The target is excinuclease ABC subunit B from Aliiroseovarius, and the sequence used here may be just one domain of it. The site is a helical surface where a few leucine, isoleucine and alanine side chains lie among many charged and polar ones. The binder is a nanobody. Every structure here is computed, and every verdict on binding comes from a predicted score for the interface, not from a measurement.

Target sequence: MLRPFCISLTLLALTACATPQQRCISDASATMRKAERNATRIEGNIARGYAIHRQTIRVPTAEICTNPDGSTYTCMDYDHQVIETPVAIDIAQERRKLAELQKIIAQERPKVVSATQSCIAQFPE

Starting nanobody: EVQLVESGGGLVQTGDSLRLSCAASGSIGSDDLMAWFRQAPGKQRELVARVTRSGSAEYADFAKVRFTISRDTAKQTVYLQMSSLRPEDTAVYYCAVITDENFYWGQGTQVTVSS

In the starting model, CDR3 supplies much of the contact. Its I98 and F103 both rest against target L101, its D100 forms salt bridges with target K34 and R37, and backbone hydrogen bonds link the loop to target N38, R41 and K97. CDR1 lies over target T31 and K34, while CDR2 pairs charges with target D27, E108 and K111. This design is the current lead until a variant outscores it, and each trial is built on the current lead and compared with it.

Trial 1, E101Q, leaves predicted binding about the same. Binder E101 in CDR3 makes a backbone hydrogen bond to target R41, and glutamine keeps it. A main-chain bond need not depend on side-chain charge, which probably explains why replacing the acid with an amide matters so little. The mutation is not carried forward.

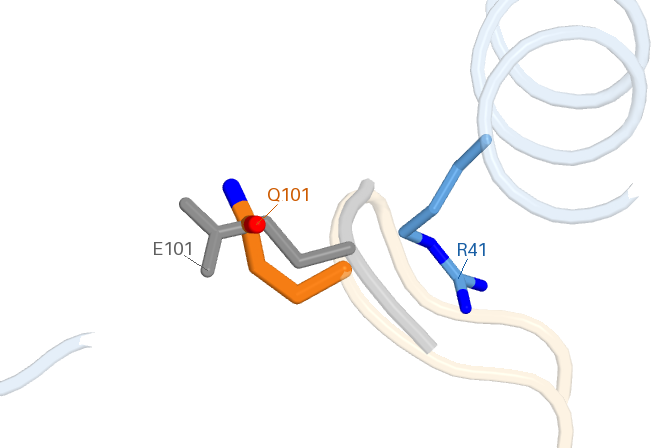
E101Q beside target R41, with the old side chain in gray, the new one in orange and target residues in blue. Only one of the repeated predictions is pictured each time, with dashes for its possible hydrogen bonds; some don't hold up in repeat predictions, and the text doesn't count them.

Trial 2, D31W+D100I, gives a large predicted loss. Binder D31 in CDR1 only grazes target K34, but binder D100 pairs with target K34 and R37. With both aspartates replaced, the nanobody cannot be placed reliably on the target. Isoleucine offers nothing to those positive charges, so losing the salt bridges is a plausible cause, although the bulky tryptophan may contribute too.

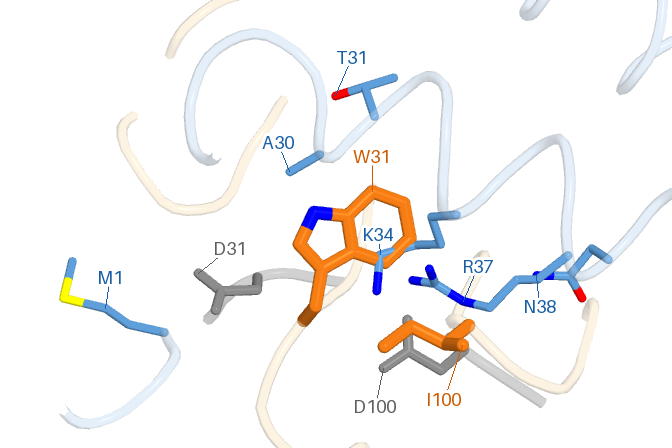
D31W+D100I laid onto the earlier design's pose, near target T31, K34, R37 and N38.

With T52W, trial 3 is predicted to bind much more weakly. Binder T52 in CDR2 sits at the fringe of target T31, and the tryptophan only brushes target D27 and A30. The whole nanobody shifts: its R50 gains a hydrogen bond to target T31 and its F103 reaches target A35 and I104, while its D32 loses target K34 and its F37 leaves target E100. The large ring seems to force a rearrangement while making little contact of its own.

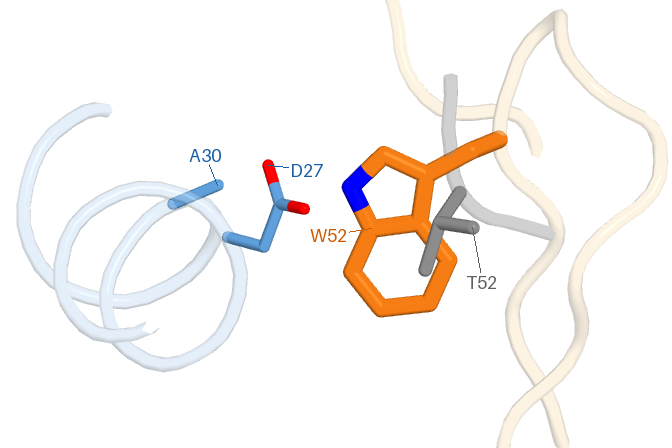
T52W near target D27 and A30, with the old binder laid onto the new pose.

Trial 4 is L33R, and it is far inferior by the score. Binder L33 in CDR1 nestles against target T31 and K34, whereas the arginine variant has no dependable docked arrangement. Leucine suits the methyl group of a threonine and the hydrocarbon stem of a lysine. Arginine is longer and would bring a positive charge near that lysine, so both shape and charge may be at fault.

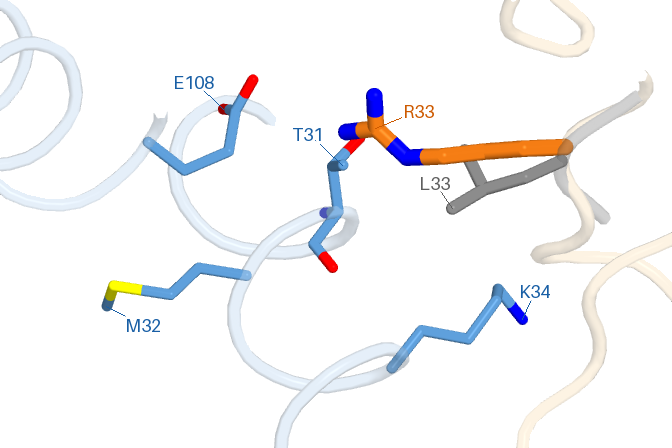
L33R laid onto the earlier design's pose, with target T31, M32, K34 and E108.

In trial 5, E101L+F103L is predicted to bind far worse. In the current lead, binder E101 has its backbone bond to target R41, and binder F103 lies against target K97 and L101. The variant's placement is too uncertain to read contacts from. Since position 101 tolerates glutamine, suspicion falls on the missing aromatic ring, but this pair of mutations cannot establish that.

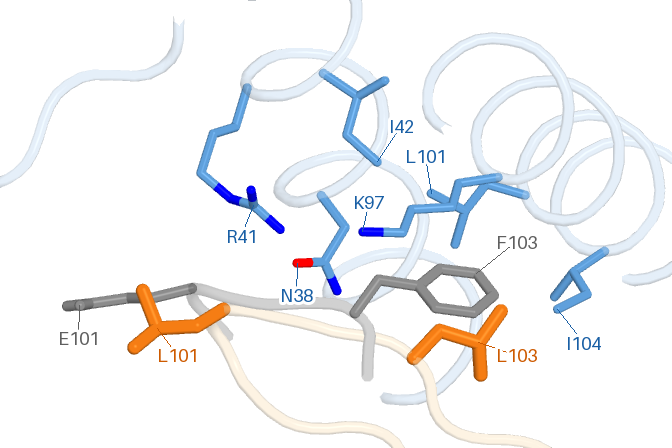
E101L+F103L with target N38, R41, K97, L101 and I104.

Trial 6, F103Y, comes out as a predicted loss. Where phenylalanine meets target K97 and L101, tyrosine sits against target A35, N38, L101 and I104 in a shifted pose. Binder D31 gains a backbone hydrogen bond to target K34, binder L33 reaches target A30, and binder F37 trades target E100 for I104. The salt bridge from binder D32 to target K34 disappears. The added hydroxyl may be costly to bury among mostly nonpolar neighbours, though the contacts alone do not settle it.

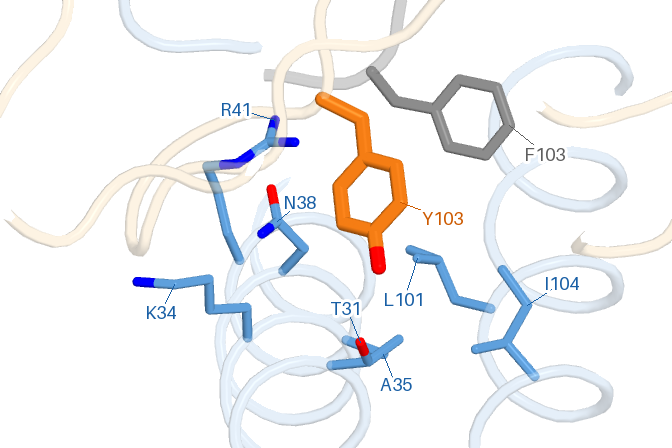
F103Y among target K34, A35, N38, L101 and I104.

Trial 7 combines L33Y+I98M and is also inferior by the score. The binder's new Y33 leaves target T31 and K34, instead hydrogen bonding to target E100 and touching target I104. Binder M98 keeps target K34 and L101 but exchanges N38 for A35, and binder N102 picks up a backbone bond to target N38. The new contacts apparently fail to make up for the old packing, but the cost cannot be assigned to either mutation alone.

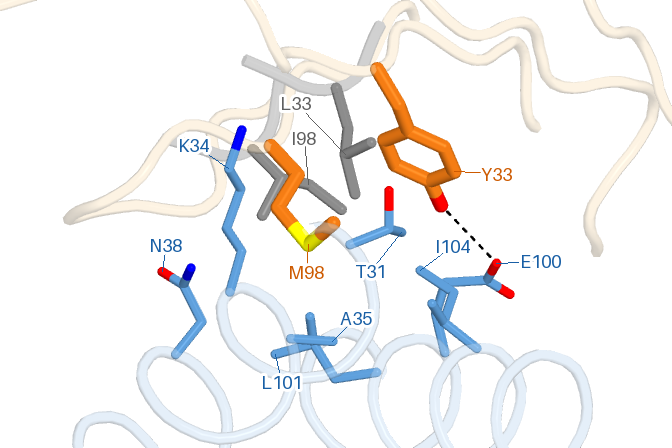
L33Y+I98M with target T31, K34, A35, N38, E100, L101 and I104.

R53Q, in trial 8, makes no real difference to the score. Binder R53 in CDR2 forms a salt bridge with target D27, and glutamine gives that up for glancing contact with target A30 and T31. Salt bridges exposed to water often contribute little, because each partner is already well solvated when apart, and that may be the case here. The starting design remains the current lead.

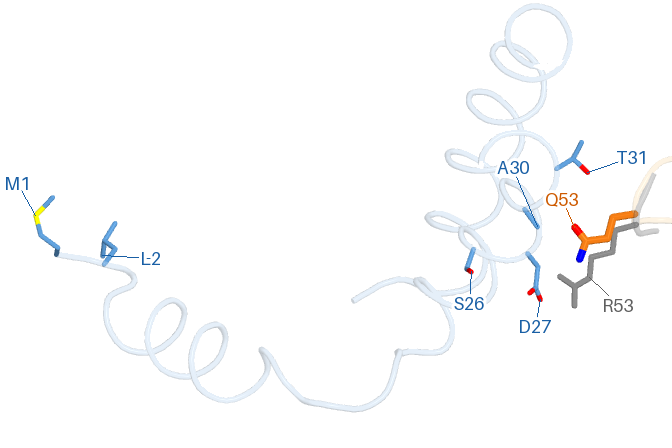
R53Q near target S26, D27, A30 and T31.

Trial 9, T99S, is predicted to bind better. This CDR3 residue loses only a methyl group and keeps its backbone hydrogen bond to target N38, yet the pose moves. Binder D31 gains a backbone bond to target K34, binder L33 adds target A30, and framework F37 goes from target E100 to I104. Binder R45 is no longer close to the like charge of target R96, while binder D32 loses its salt bridge to target K34.

Serine lacks threonine's branch next to the backbone and may let the loop settle more easily. However, the same exchanges accompany the predicted loss with F103Y, so they do not explain the gain by themselves. T99S is carried forward into the current lead.

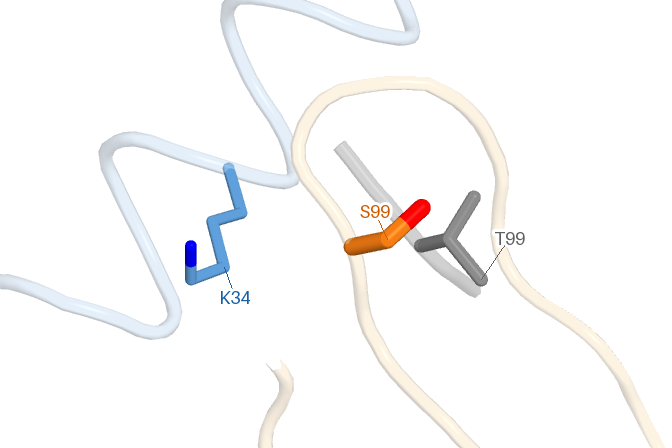
T99S with target K34.

Trial 10 adds F103S, and predicted binding falls sharply. In the current lead's pose, binder F103 lies among target A35, N38, L101 and I104, spanning helical stretches far apart in sequence. With serine there, no convincing complex emerges. A small polar side chain would leave that largely nonpolar patch uncovered, and this single mutation is good evidence that the ring acts as an anchor in the model.

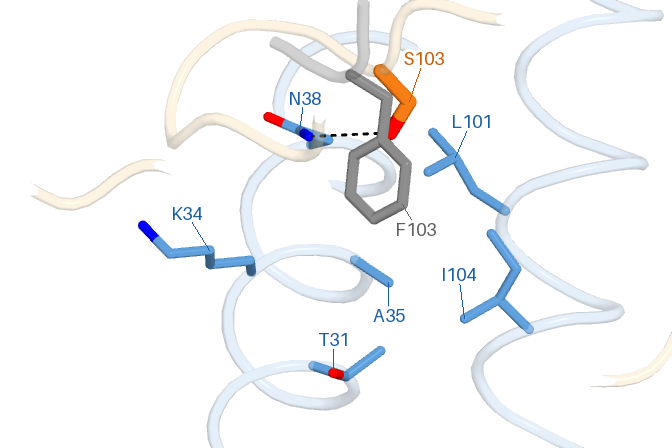
F103S among target A35, N38, L101 and I104.

Trial 11, D31Q+F103A, is another large predicted loss. The current lead has the backbone bond from binder D31 to target K34 as well as the F103 packing, and the variant cannot be docked with any certainty. Alanine is nonpolar but much too short to replace a ring. Given F103S, that could account for the result, although D31Q is not tested separately.

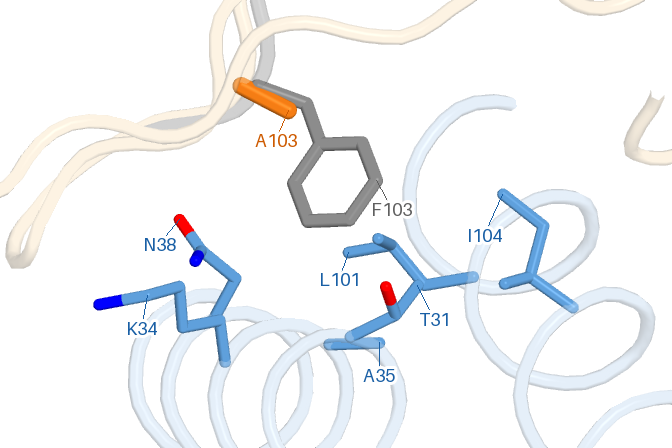
F103A laid onto the earlier design's pose, with target A35, N38, L101 and I104.

In trial 12, L33I is predicted to bind far more weakly. Binder L33 touches target A30, T31 and K34, while isoleucine keeps A30 and K34 but misses T31. Elsewhere, binder Q44 comes away from target K103 and binder R50 loses its salt bridge to target D27, its partner in the current lead. Binder E58 also moves away from the like charge of target D27, evidently without compensating. Leucine and isoleucine are isomers, so the likely issue is shape, with the branch closer to the backbone fitting this spot less well.

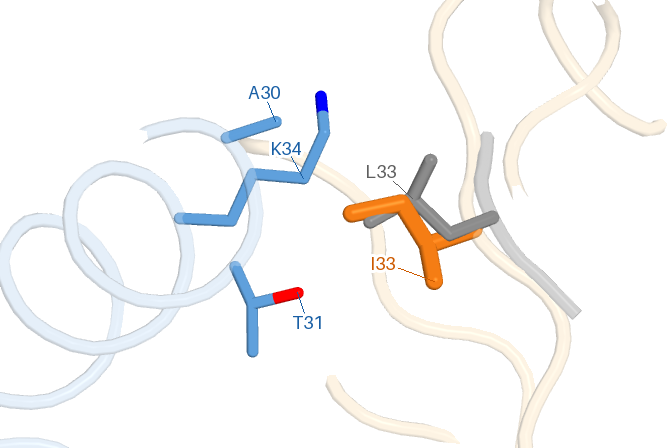
L33I beside target A30, T31 and K34.

Trial 13, E58L+N102E, is superior by the score. Binder E58 in CDR2 sits near target D27, acid against acid, and leucine removes that pairing while resting on target A28. In CDR3, E102 keeps the backbone hydrogen bond that asparagine makes to target N38 and adds a salt bridge to target K97. Binder F103 also gains contact with target K34. Both mutations make electrostatic sense, one relieving a repulsion and the other adding an attraction, but their shares are unknown. Both join T99S in the current lead.

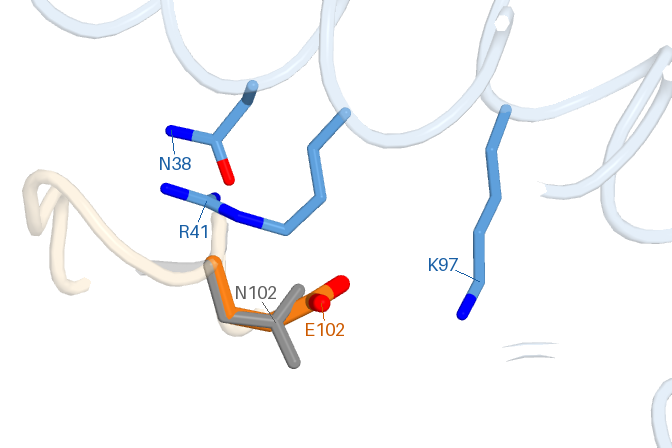
N102E with target N38, R41 and K97.

D31G, in trial 14, brings a large predicted loss. Binder D31 has a backbone hydrogen bond to target K34, whereas glycine holds no consistent contact. The pose shifts, and binder D100 loses both its salt bridge to target R37 and its backbone bond to target N38. Glycine allows many more backbone conformations, so it may loosen CDR1 enough to disturb how CDR3 sits.

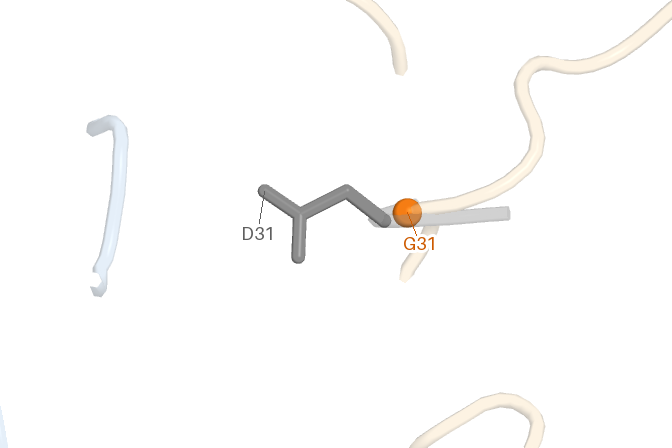
D31G with the old binder laid onto the new pose and no target residue near enough to draw.

Trial 15, D31K, scores about level with the current lead and is not kept. Lysine retains the backbone bond to target K34 despite reversing the charge. Taken together with D31G, this suggests that binder position 31 matters for the backbone geometry it holds much more than for its charge.

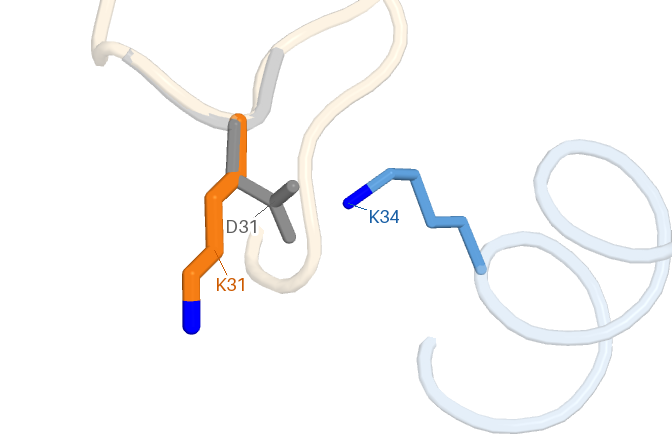
D31K beside target K34.

Trial 16, L33H, is predicted to bind much worse. The leucine's fit against target A30, T31 and K34 gives way to a complex with no trustworthy pose. Histidine is flat and fairly polar, and probably cannot reproduce that fit. This agrees with the arginine, tyrosine and isoleucine variants, which differ widely in chemistry but all lack leucine's shape.

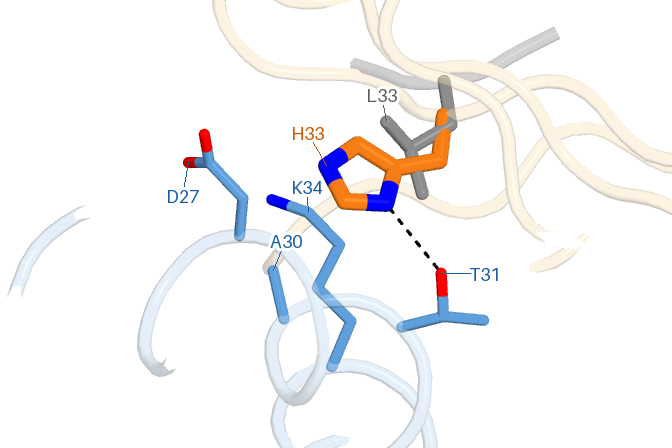
L33H with target D27, A30, T31 and K34.

The best design overall is the one from trial 13, carrying E58L+T99S+N102E. It is predicted to bind far better than the starting nanobody, and its interface is modelled with confidence.

Final nanobody: EVQLVESGGGLVQTGDSLRLSCAASGSIGSDDLMAWFRQAPGKQRELVARVTRSGSALYADFAKVRFTISRDTAKQTVYLQMSSLRPEDTAVYYCAVISDEEFYWGQGTQVTVSS

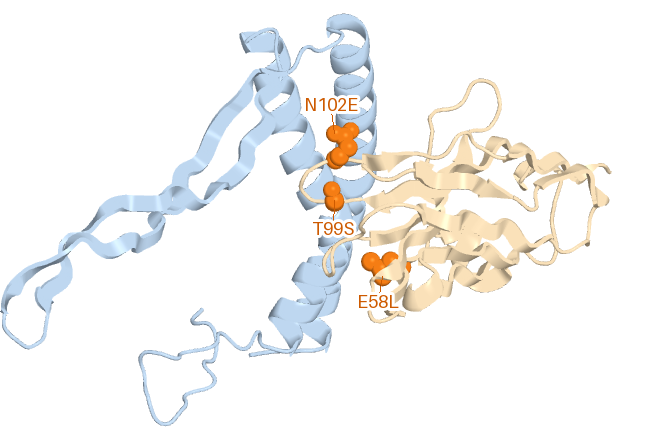
The whole final complex, with the target in pale blue, the binder in pale orange and the side chains that differ from the start as orange spheres.

Against this target, the predictions favor well-fitted nonpolar anchors surrounded by matched charges. Binder position 103 does best as phenylalanine, lying against target K34, A35, N38, L101 and I104, and position 33 as leucine, against target A30, T31 and K34. Binder I98 adds packing against target K34, and framework F37 and W105 cover target I104. Around these, the best model has an aspartate at binder 100 facing target K34 and R37, and a serine at 99 in a loop tied by backbone bonds to target N38 and R41. A glutamate at binder 102 facing target K97 and a leucine at 58 on target A28 are favored as a pair.

Charge appears to matter little at binder positions 31, 53 and 101. What the predictions disfavor is shrinking F103 or adding a hydroxyl to it, replacing L33 even with its isomer, and putting glycine at 31 or tryptophan at 52. Swapping the binder's aspartates at 31 and 100 together for hydrophobic residues is also strongly disfavored.